# Side-chain choices for a minibinder against an Actinomycetota nucleotidase

The binder covers a surface near the C-terminal end of a nucleotidase from Actinomycetota. This surface takes in parts of two helices, short stretches of strand and their neighboring loops, and it combines several arginines with a largely hydrophobic tail. All structures and outcomes described here are computed predictions, not measurements.

Target sequence: MKIGLDLDGVLCDLGPGVSARIAERFGLATHPATWRSYDLRRLDLGLPEDRFGAFLDEIFADSDLYGEAPVTCGAVSGVAQLRAAGHTVVGITARHAHLADVTTRWLAARGLALDSVHHTQVGTKAQVAAALGVEATVEDNPSEAELLAEVCRSYLLDHPYNRDVVLRRARRIHSWDELVGRLCQLRLFA

Starting binder sequence: GDSTRLSVVRPDEASPRILNEAEHILNEVRKEVKREFGLPASAPVDVEADLEQLGDVWILDIEVTFEKDGRQRVYVFAEIPAN

Predicted structure:
């Protein structure tokens, strides 16, 4: 089947880089495991809202944030197993288009072999997934996962920052190993 | 023993035919897992599934859990035509 993967929070772990930049700019120690909202602007960190918003805009435009990021646990082996099972694996990312070069280099450097990468806007991923013929998707954003659930099998990869969200149609998965199991299941009936 | 949990997304939209077919599939999956993994009929096997309509089909996404040389998980996917 054709599987659509988000990058950030699914293949790429931005948490350490964001945490380090908060500490550098504001002198505040915070750990990604404590974040209880997908929208970082809604975290109660005691920071001036306008300055924090501008800071977030700055760091998410910075190629080094992405180029230095570690992989999500289990992602390299998981992508390899999906491809070995005969699935087509494509990236669908809301990363800004100017990040395309760092994204390509990062995927190559981390051994993440995707068939293609599609840069799109938040809120349009379902239209892109449908146009590409994607049959299953993995997201870390609960709102995107629910929109995608209207057009395909939609999975939300569990993280502290999305754990308290109750899903309506999207299905929560707890690891890359679980995802591989669900997408590479044995046929028990002839 | 055995346990079964079926979660239905928008349950007022699932007809008795759909629900009966889903339950039948879950029972067949339990039997096939016991046979495939060489489990005795009395071995406890837990089946959890979600049932949701996607277009012209109902998607049944199944997780089977049991003990065999440690805890095992097997995933099964099934579709039930809406008509």
């Amino acid at each position: 089947m054709k599987i659509g993967l988000d990058l950030d929070g699914v293949l790429c772990d931005l948490g350490p880089g964001v945490s380090a930049r908060i500490a550098e700019r504001f002198g505040l120690a915070t750990h990604p495991a404590t974040w209880r909202s997908y929208d970082l602007r809604r975290l109660d960190l005691g920071l001036p809202e306008d300055r924090f918003g501008a800071f977030l805009d700055e760091i998410f435009a910075d190629s080094d944030l992405y180029g230095e990021a570690p992989v999500t646990c289990g992602a390299v082996s998981g992508v390899a197993q999906l491809r070995a099972a005969g699935h087509t694996v494509v990236g669908i990312t809301a990363r800004h288009a100017h990040l395309a070069d760092v994204t390509t280099r990062w995927l190559a450097a981390r051994g993440l072999a995707l068939d293609s990468v599609h840069h799109t806007q938040v809120g349009t991923k379902a239209q892109v997934a449908a146009a590409l013929g994607v049959e299953a998707t993995v997201e870390d954003n609960p709102s995107e996962a629910e929109l995608l659930a209207e057009v395909c099998r939609s999975y939300l990869l569990d993280h502290p920052y999305n754990r308290d969200v109750v899903l309506r149609r999207a299905r929560r998965i707890h690891s890359w190993d679980e995802l591989v199991g669900r997408l590479c299941q044995l046929r028990l009936f002839a | 023993g055995d346990s079964t949990r079926l979660s239905v997304v928008r349950p007022d939209e699932a007809s008795p035919r759909i629900l009966n077919e889903a339950e039948h599939i879950l029972n067949e999956v339990r039997k096939e897992v016991k046979r495939e993994f060489g489990l005795p009929a009395s071995a406890p096997v837990d089946v959890e599934a979600d049932l949701e309509q996607l277009g012209d089909v109902w998607i049944l996404d199944i997780e089977v859990t049991f003990e065999k040389d440690g805890r095992q998980r097997v995933y099964v996917f099934a579709e039930i035509p809406a008509n």

The binder has 83 residues, so every residue numbered above that belongs to the target. Each variant is compared with the working design, meaning the best sequence up to that point.

## The binder's sheet and the target's arginines

The first substitution is Y75L, on the binder's fourth strand, where the tyrosine lies against target E178, G181 and R182. In the prediction, Y75L appears to impair binding, so Y75 stays. The variant cannot be placed reliably on the target. A leucine probably covers this stretch of helix less well than a flat ring does.

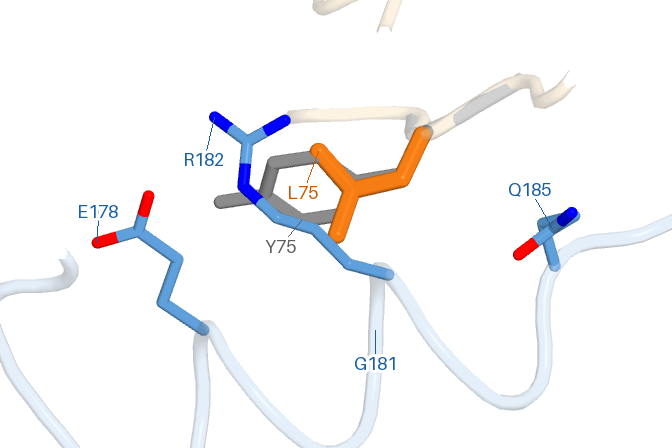
Y75L overlaid on the earlier design's pose, with the old side chain in gray, the new one in orange and target E178, G181, R182 and Q185 in blue. In every panel, a dashed line is a polar contact in that particular model; a bond that most other predictions lack is treated as absent in the text.

E52R reverses a charge on the second strand, where the glutamate forms a salt bridge with target R169. After E52R, the binder is predicted to hold on far more tightly, and the substitution is carried forward. The arginine still rests against R169 and now hydrogen bonds to the backbone of R169 and A170. Binder L54 also gains contact with V151, and binder E63 no longer sits close to the like-charged E178. These changes may outweigh the cost of a positive charge near R171.

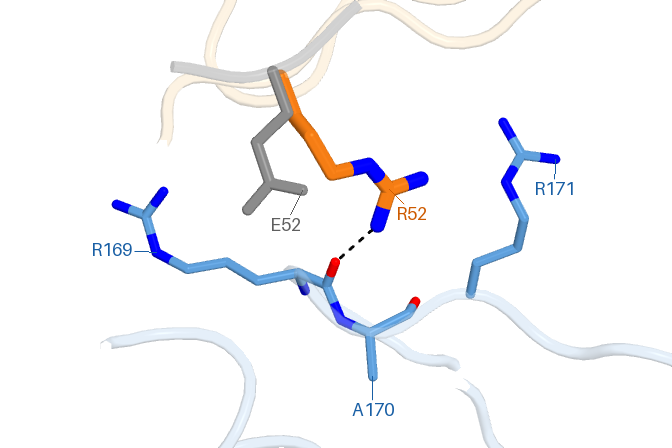
E52R with target R169, A170 and R171.

E36R+D61E alters a residue of the binder's first helix that only grazes target L188, along with a third-strand aspartate that hydrogen bonds to Y155 and pairs with R171 and R182. As a result, predicted affinity is gained, and both substitutions join the working design. R36 lies against L188 and hydrogen bonds to the backbone of R187 and L188. E61 pairs with R153 and R182 and rests on Y155 while keeping that hydrogen bond. Longer reach plausibly helps at both sites, but neither can be credited alone.

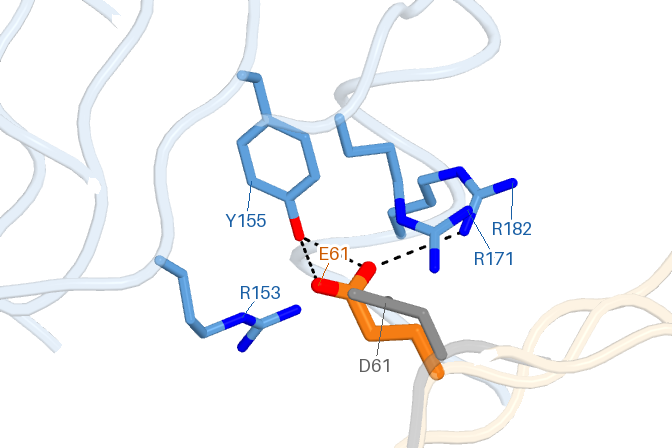
D61E with target R153, Y155, R171 and R182.

E28G+R52D removes a helix side chain touching target F189 and replaces the arginine near R171 with an acid. This variant is computed to bind about as strongly as the working design, which stays unchanged. G28 makes no lasting contact, D52 forms a salt bridge with R169, and binder Q53 gains a backbone hydrogen bond to R169. Gains and losses may cancel. In this combination, at least, position 52 does not need a positive charge.

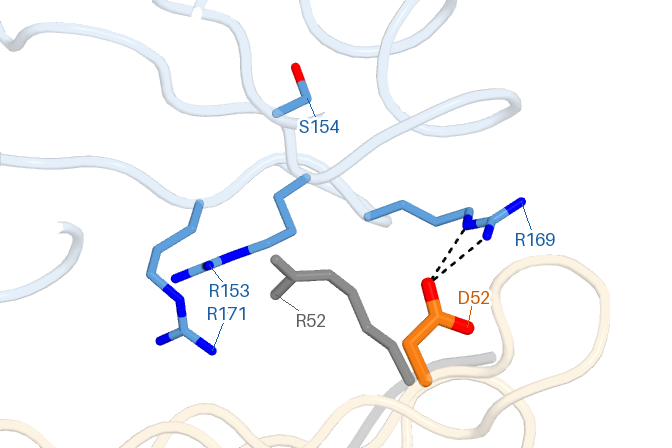
R52D with target R153, S154, R169 and R171.

E61K reverses the charge of the glutamate that engages target R153, Y155 and R182. It appears to impair modelled binding severely and is dropped. No dependable pose emerges, but a lysine here would probably turn attraction to the arginines into repulsion.

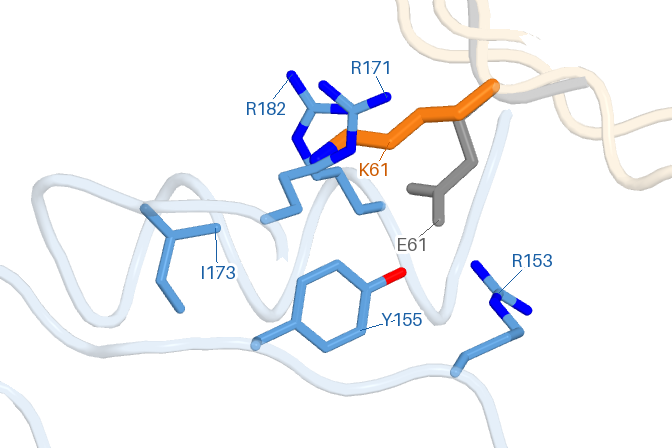
E61K overlaid on the earlier pose, with target R153, Y155, R171, I173 and R182.

## Packing across the binder's strands

Y75R replaces the tyrosine, which in the working design touches target G181 and R182 and shares a backbone hydrogen bond with L186. After Y75R, the binder is expected to hold on far more loosely, so the tyrosine remains. The bound arrangement is uncertain. Losing the ring and placing a positive charge beside R182 could both contribute.

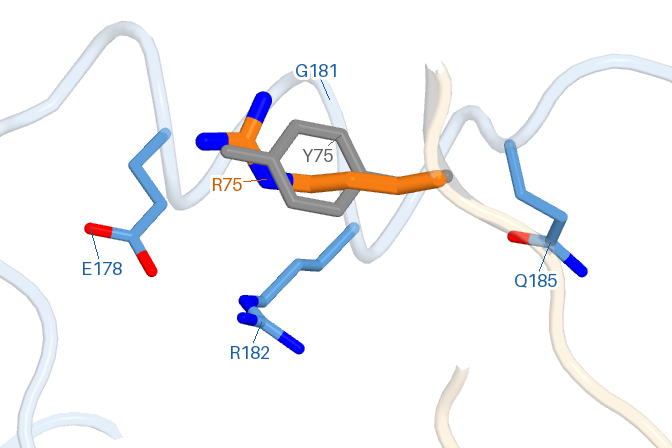
Y75R overlaid on the earlier pose, with target E178, G181, R182 and Q185.

L54V shortens a second-strand side chain that sits against target V151 and C152. Predicted affinity is lost, and L54 is kept. Valine touches the same residues, so the contacts alone do not explain the result. Leucine's extra reach may give a snugger fit.

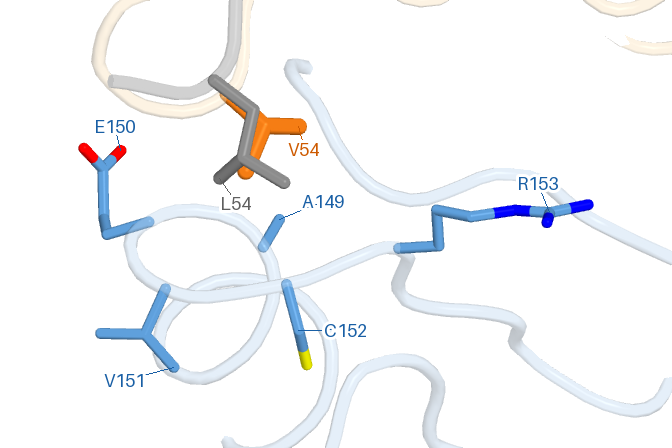
L54V with the target segment from A149 to R153.

D50L+F77W replaces a second-strand aspartate paired with target R171 and enlarges a fourth-strand ring lying against R153 and Q185. The variant is computed to bind far less strongly than the working design and is set aside. It has no trustworthy pose. The cause could be the missing salt bridge, crowding by tryptophan, or both.

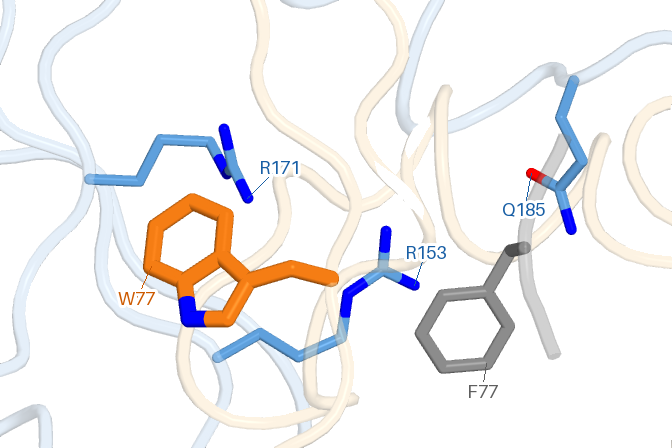
F77W overlaid on the earlier pose, with target R153, R171 and Q185.

## Around target R169 and Y155

Q53H changes a second-strand residue that only brushes target R169. It appears to have essentially no effect on predicted binding, and Q53 stays. Histidine makes similarly marginal contact, and although binder R52 is no longer close to R171, no benefit shows. The side chain at 53 probably contributes little.

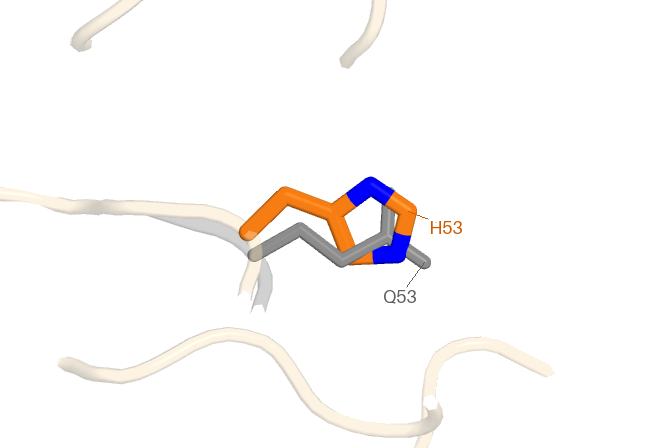
Q53H, with no target residue near enough to be drawn.

R10D reverses a charge in a binder loop, where the arginine touches target R169 and lies near the positive charges of both R168 and R169. After R10D, the modelled binder holds on more tightly, and D10 is carried forward. The aspartate forms salt bridges with both arginines, while binder Q53 gains a backbone hydrogen bond to R169. Exchanging repulsion for attraction is the likely reason.

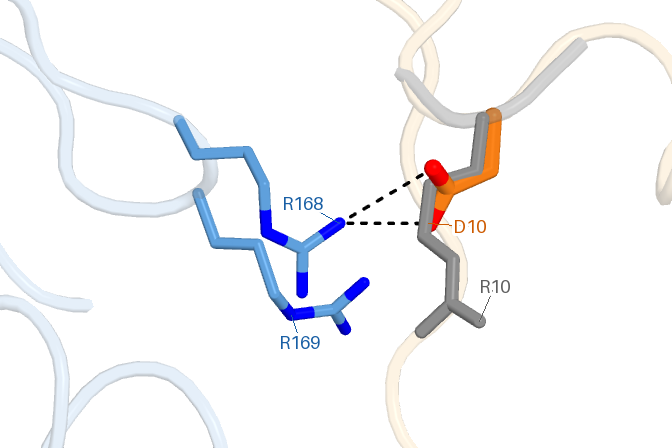
R10D with target R168 and R169.

E61S trims the glutamate, which at this stage pairs with target R153, R171 and R182 and hydrogen bonds to Y155. A great deal of predicted affinity is lost, so E61 stays. Serine manages only a hydrogen bond to R171. Together with E61K, this suggests that the site needs an acid, and that merely avoiding a positive charge is not enough.

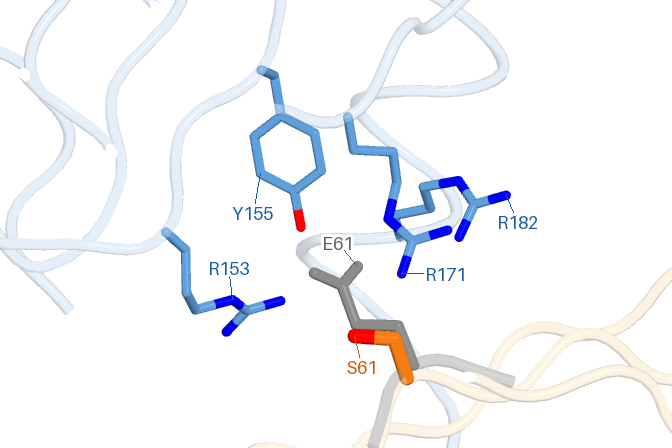
E61S with target R153, Y155, R171 and R182.

E32Y+E61W puts aromatic rings in place of a helix glutamate touching target L188 and the glutamate amid the arginines. This variant is expected to bind far less strongly and is not kept. Its placement on the target is unreliable. Loss of the acid at 61 would fit the other results there, while the effect of E32Y cannot be separated out.

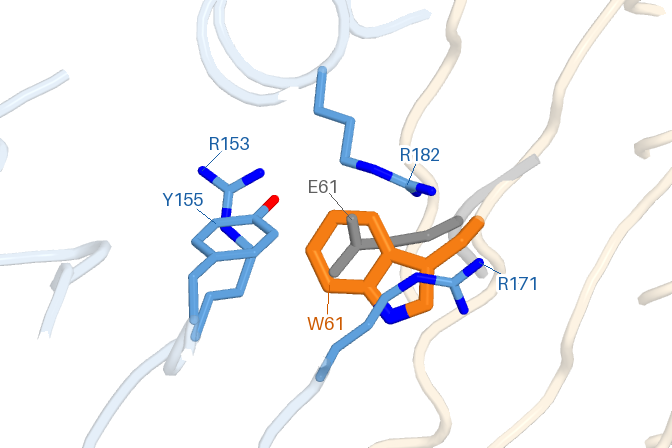
E61W with target R153, Y155, R171 and R182.

S7R lengthens a first-strand residue that has no persistent contact with the target. It appears to improve predicted binding and enters the working design. R7 itself only skims L167 and R168, which hardly explains the gain. Elsewhere, binder D50 settles against R171, and R52 reaches A149 and hydrogen bonds to its backbone, while Q53 loses its bond to R169. The benefit may come indirectly, from a small shift in how the binder sits.

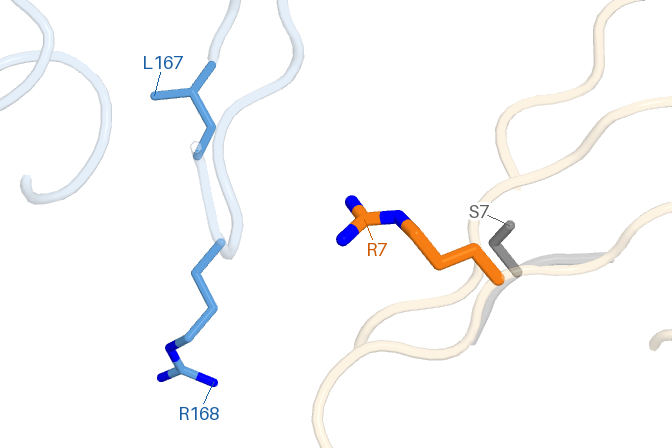
S7R with target L167 and R168.

## The target's last helix and tail

F77Q swaps the ring lying against target R153 and Q185 for a polar amide. After F77Q, the binder is predicted to hold on far more loosely, so F77 remains. Glutamine still touches both residues and adds a hydrogen bond to R153 and a backbone one to Q185, although binder R52 stops resting on R169. The extra hydrogen bonds apparently cannot replace a broad aromatic face, perhaps because polar groups must give up water to form them.

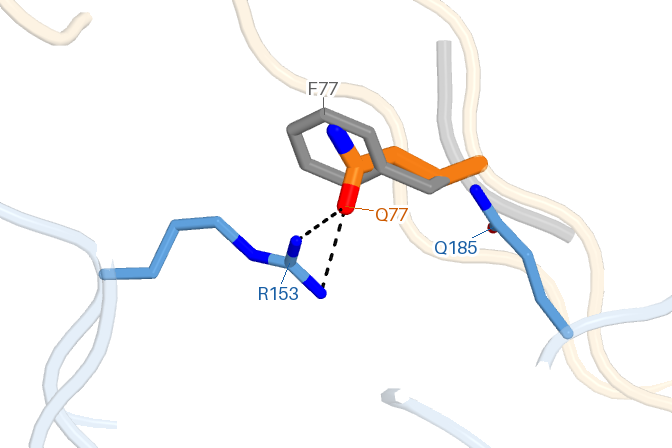
F77Q with target R153 and Q185.

F37E puts an acid in the binder's first helix, in place of a ring that contacts target L186. Computed affinity is lost as a result, and F37 is retained. The glutamate finds no stable partner, and binder R52 loses its packing against A149 and sits near the charge of R169. A charged side chain is probably a poor match for the leucine.

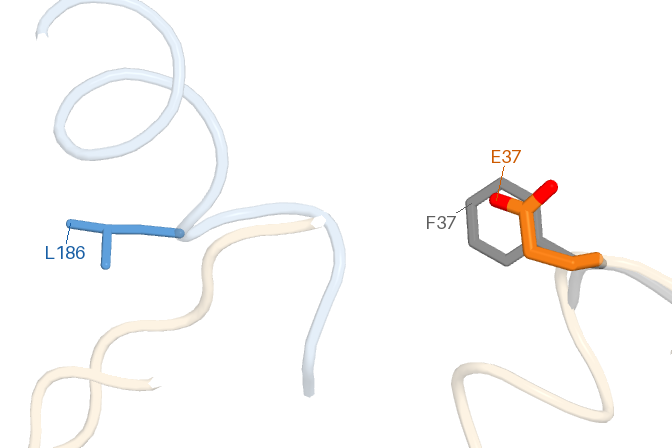
F37E with target L186.

E61S+F77R changes both the glutamate that engages target R153, Y155 and R182 and the ring against R153 and Q185. The variant is predicted to bind far less strongly and is discarded. No convincing pose is obtained. E61S is already very costly alone, so the share due to F77R is unknown, though an arginine beside R153 could add repulsion.

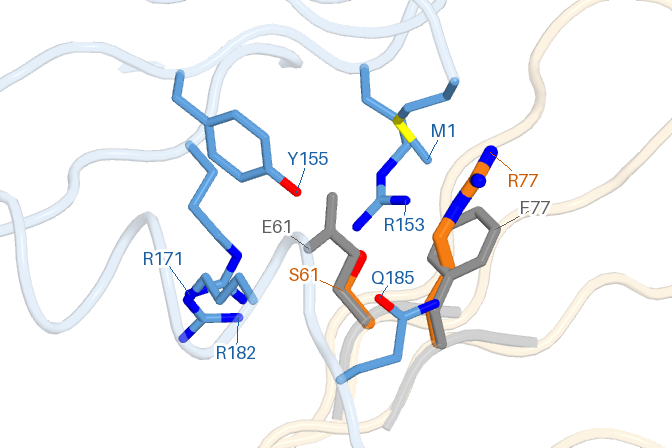
E61S+F77R overlaid on the earlier pose, with target residues including R153, Y155, R171, R182 and Q185.

V57T+Y75R alters a third-strand valine with no regular target contact, plus the tyrosine that covers E178, G181 and R182 and bonds through its backbone to L186. The pair appears to impair modelled binding greatly, and neither is kept. The complex cannot be modelled with confidence. Given its earlier result alone, Y75R is the likelier cause.

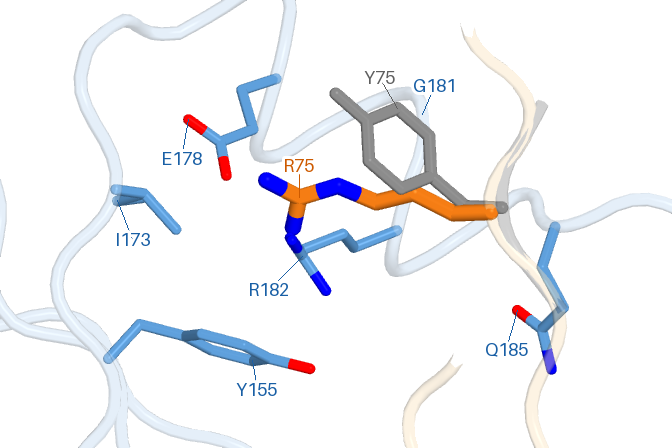
Y75R from the V57T+Y75R variant overlaid on the earlier pose, with target Y155, I173, E178, G181, R182 and Q185.

## The patch at target V151 and C152

L54D puts a short acid in place of the leucine against target V151 and C152. After L54D, the binder is expected to hold on far more loosely, and the leucine stays. D54 makes no sustained contact. Other contacts rearrange too, with binder R36 losing its hydrogen bond to R187 and F37 leaving L186. Together with L54V, this suggests that the patch needs both hydrophobicity and reach.

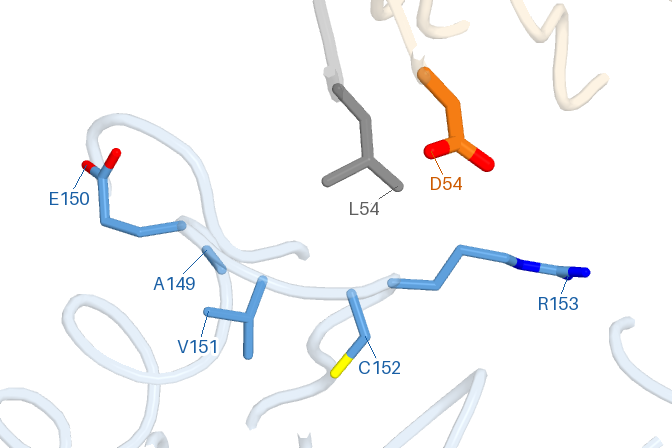
L54D with the target segment from A149 to R153.

## The interface as a whole

The best design overall carries S7R+R10D+E36R+E52R+D61E. It is predicted to bind far more strongly than the starting design, and its interface is modelled with confidence.

Final binder sequence: GDSTRLRVVDPDEASPRILNEAEHILNEVRKEVKRRFGLPASAPVDVEADLRQLGDVWILEIEVTFEKDGRQRVYVFAEIPAN

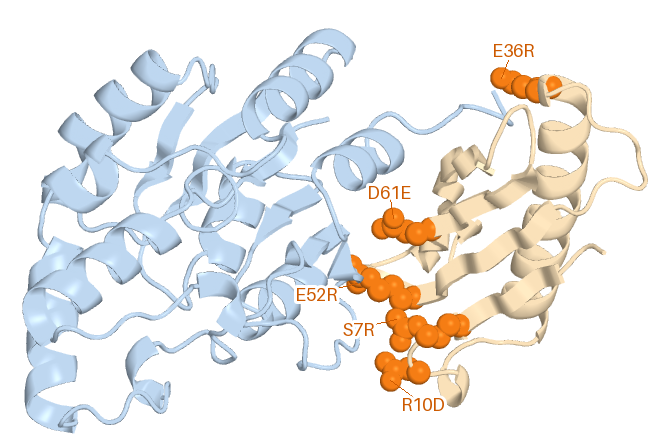
The final complex, with the target in pale blue, the binder in pale orange and the side chains that differ from the start as orange spheres.

The predictions favor acids placed directly against the target's arginines. The clearest cases are binder E61 beside R153, Y155 and R182, and D10 beside R168 and R169. D50 also pairs with R171, though its contribution is not isolated. Binder arginines can suit this positive surface where they reach the target's backbone, as at 52 and possibly 36, and one is also favored at the periphery at 7.

For packing, the predictions favor tyrosine at 75 over the target's last helix, phenylalanine at 77 against R153 and Q185, leucine at 54 on V151 and C152, and phenylalanine at 37 on L186. They argue against removing or reversing the charge at 61, giving up the rings at 75 and 77, shortening the side chain at 54, and putting acids at 37 or 54.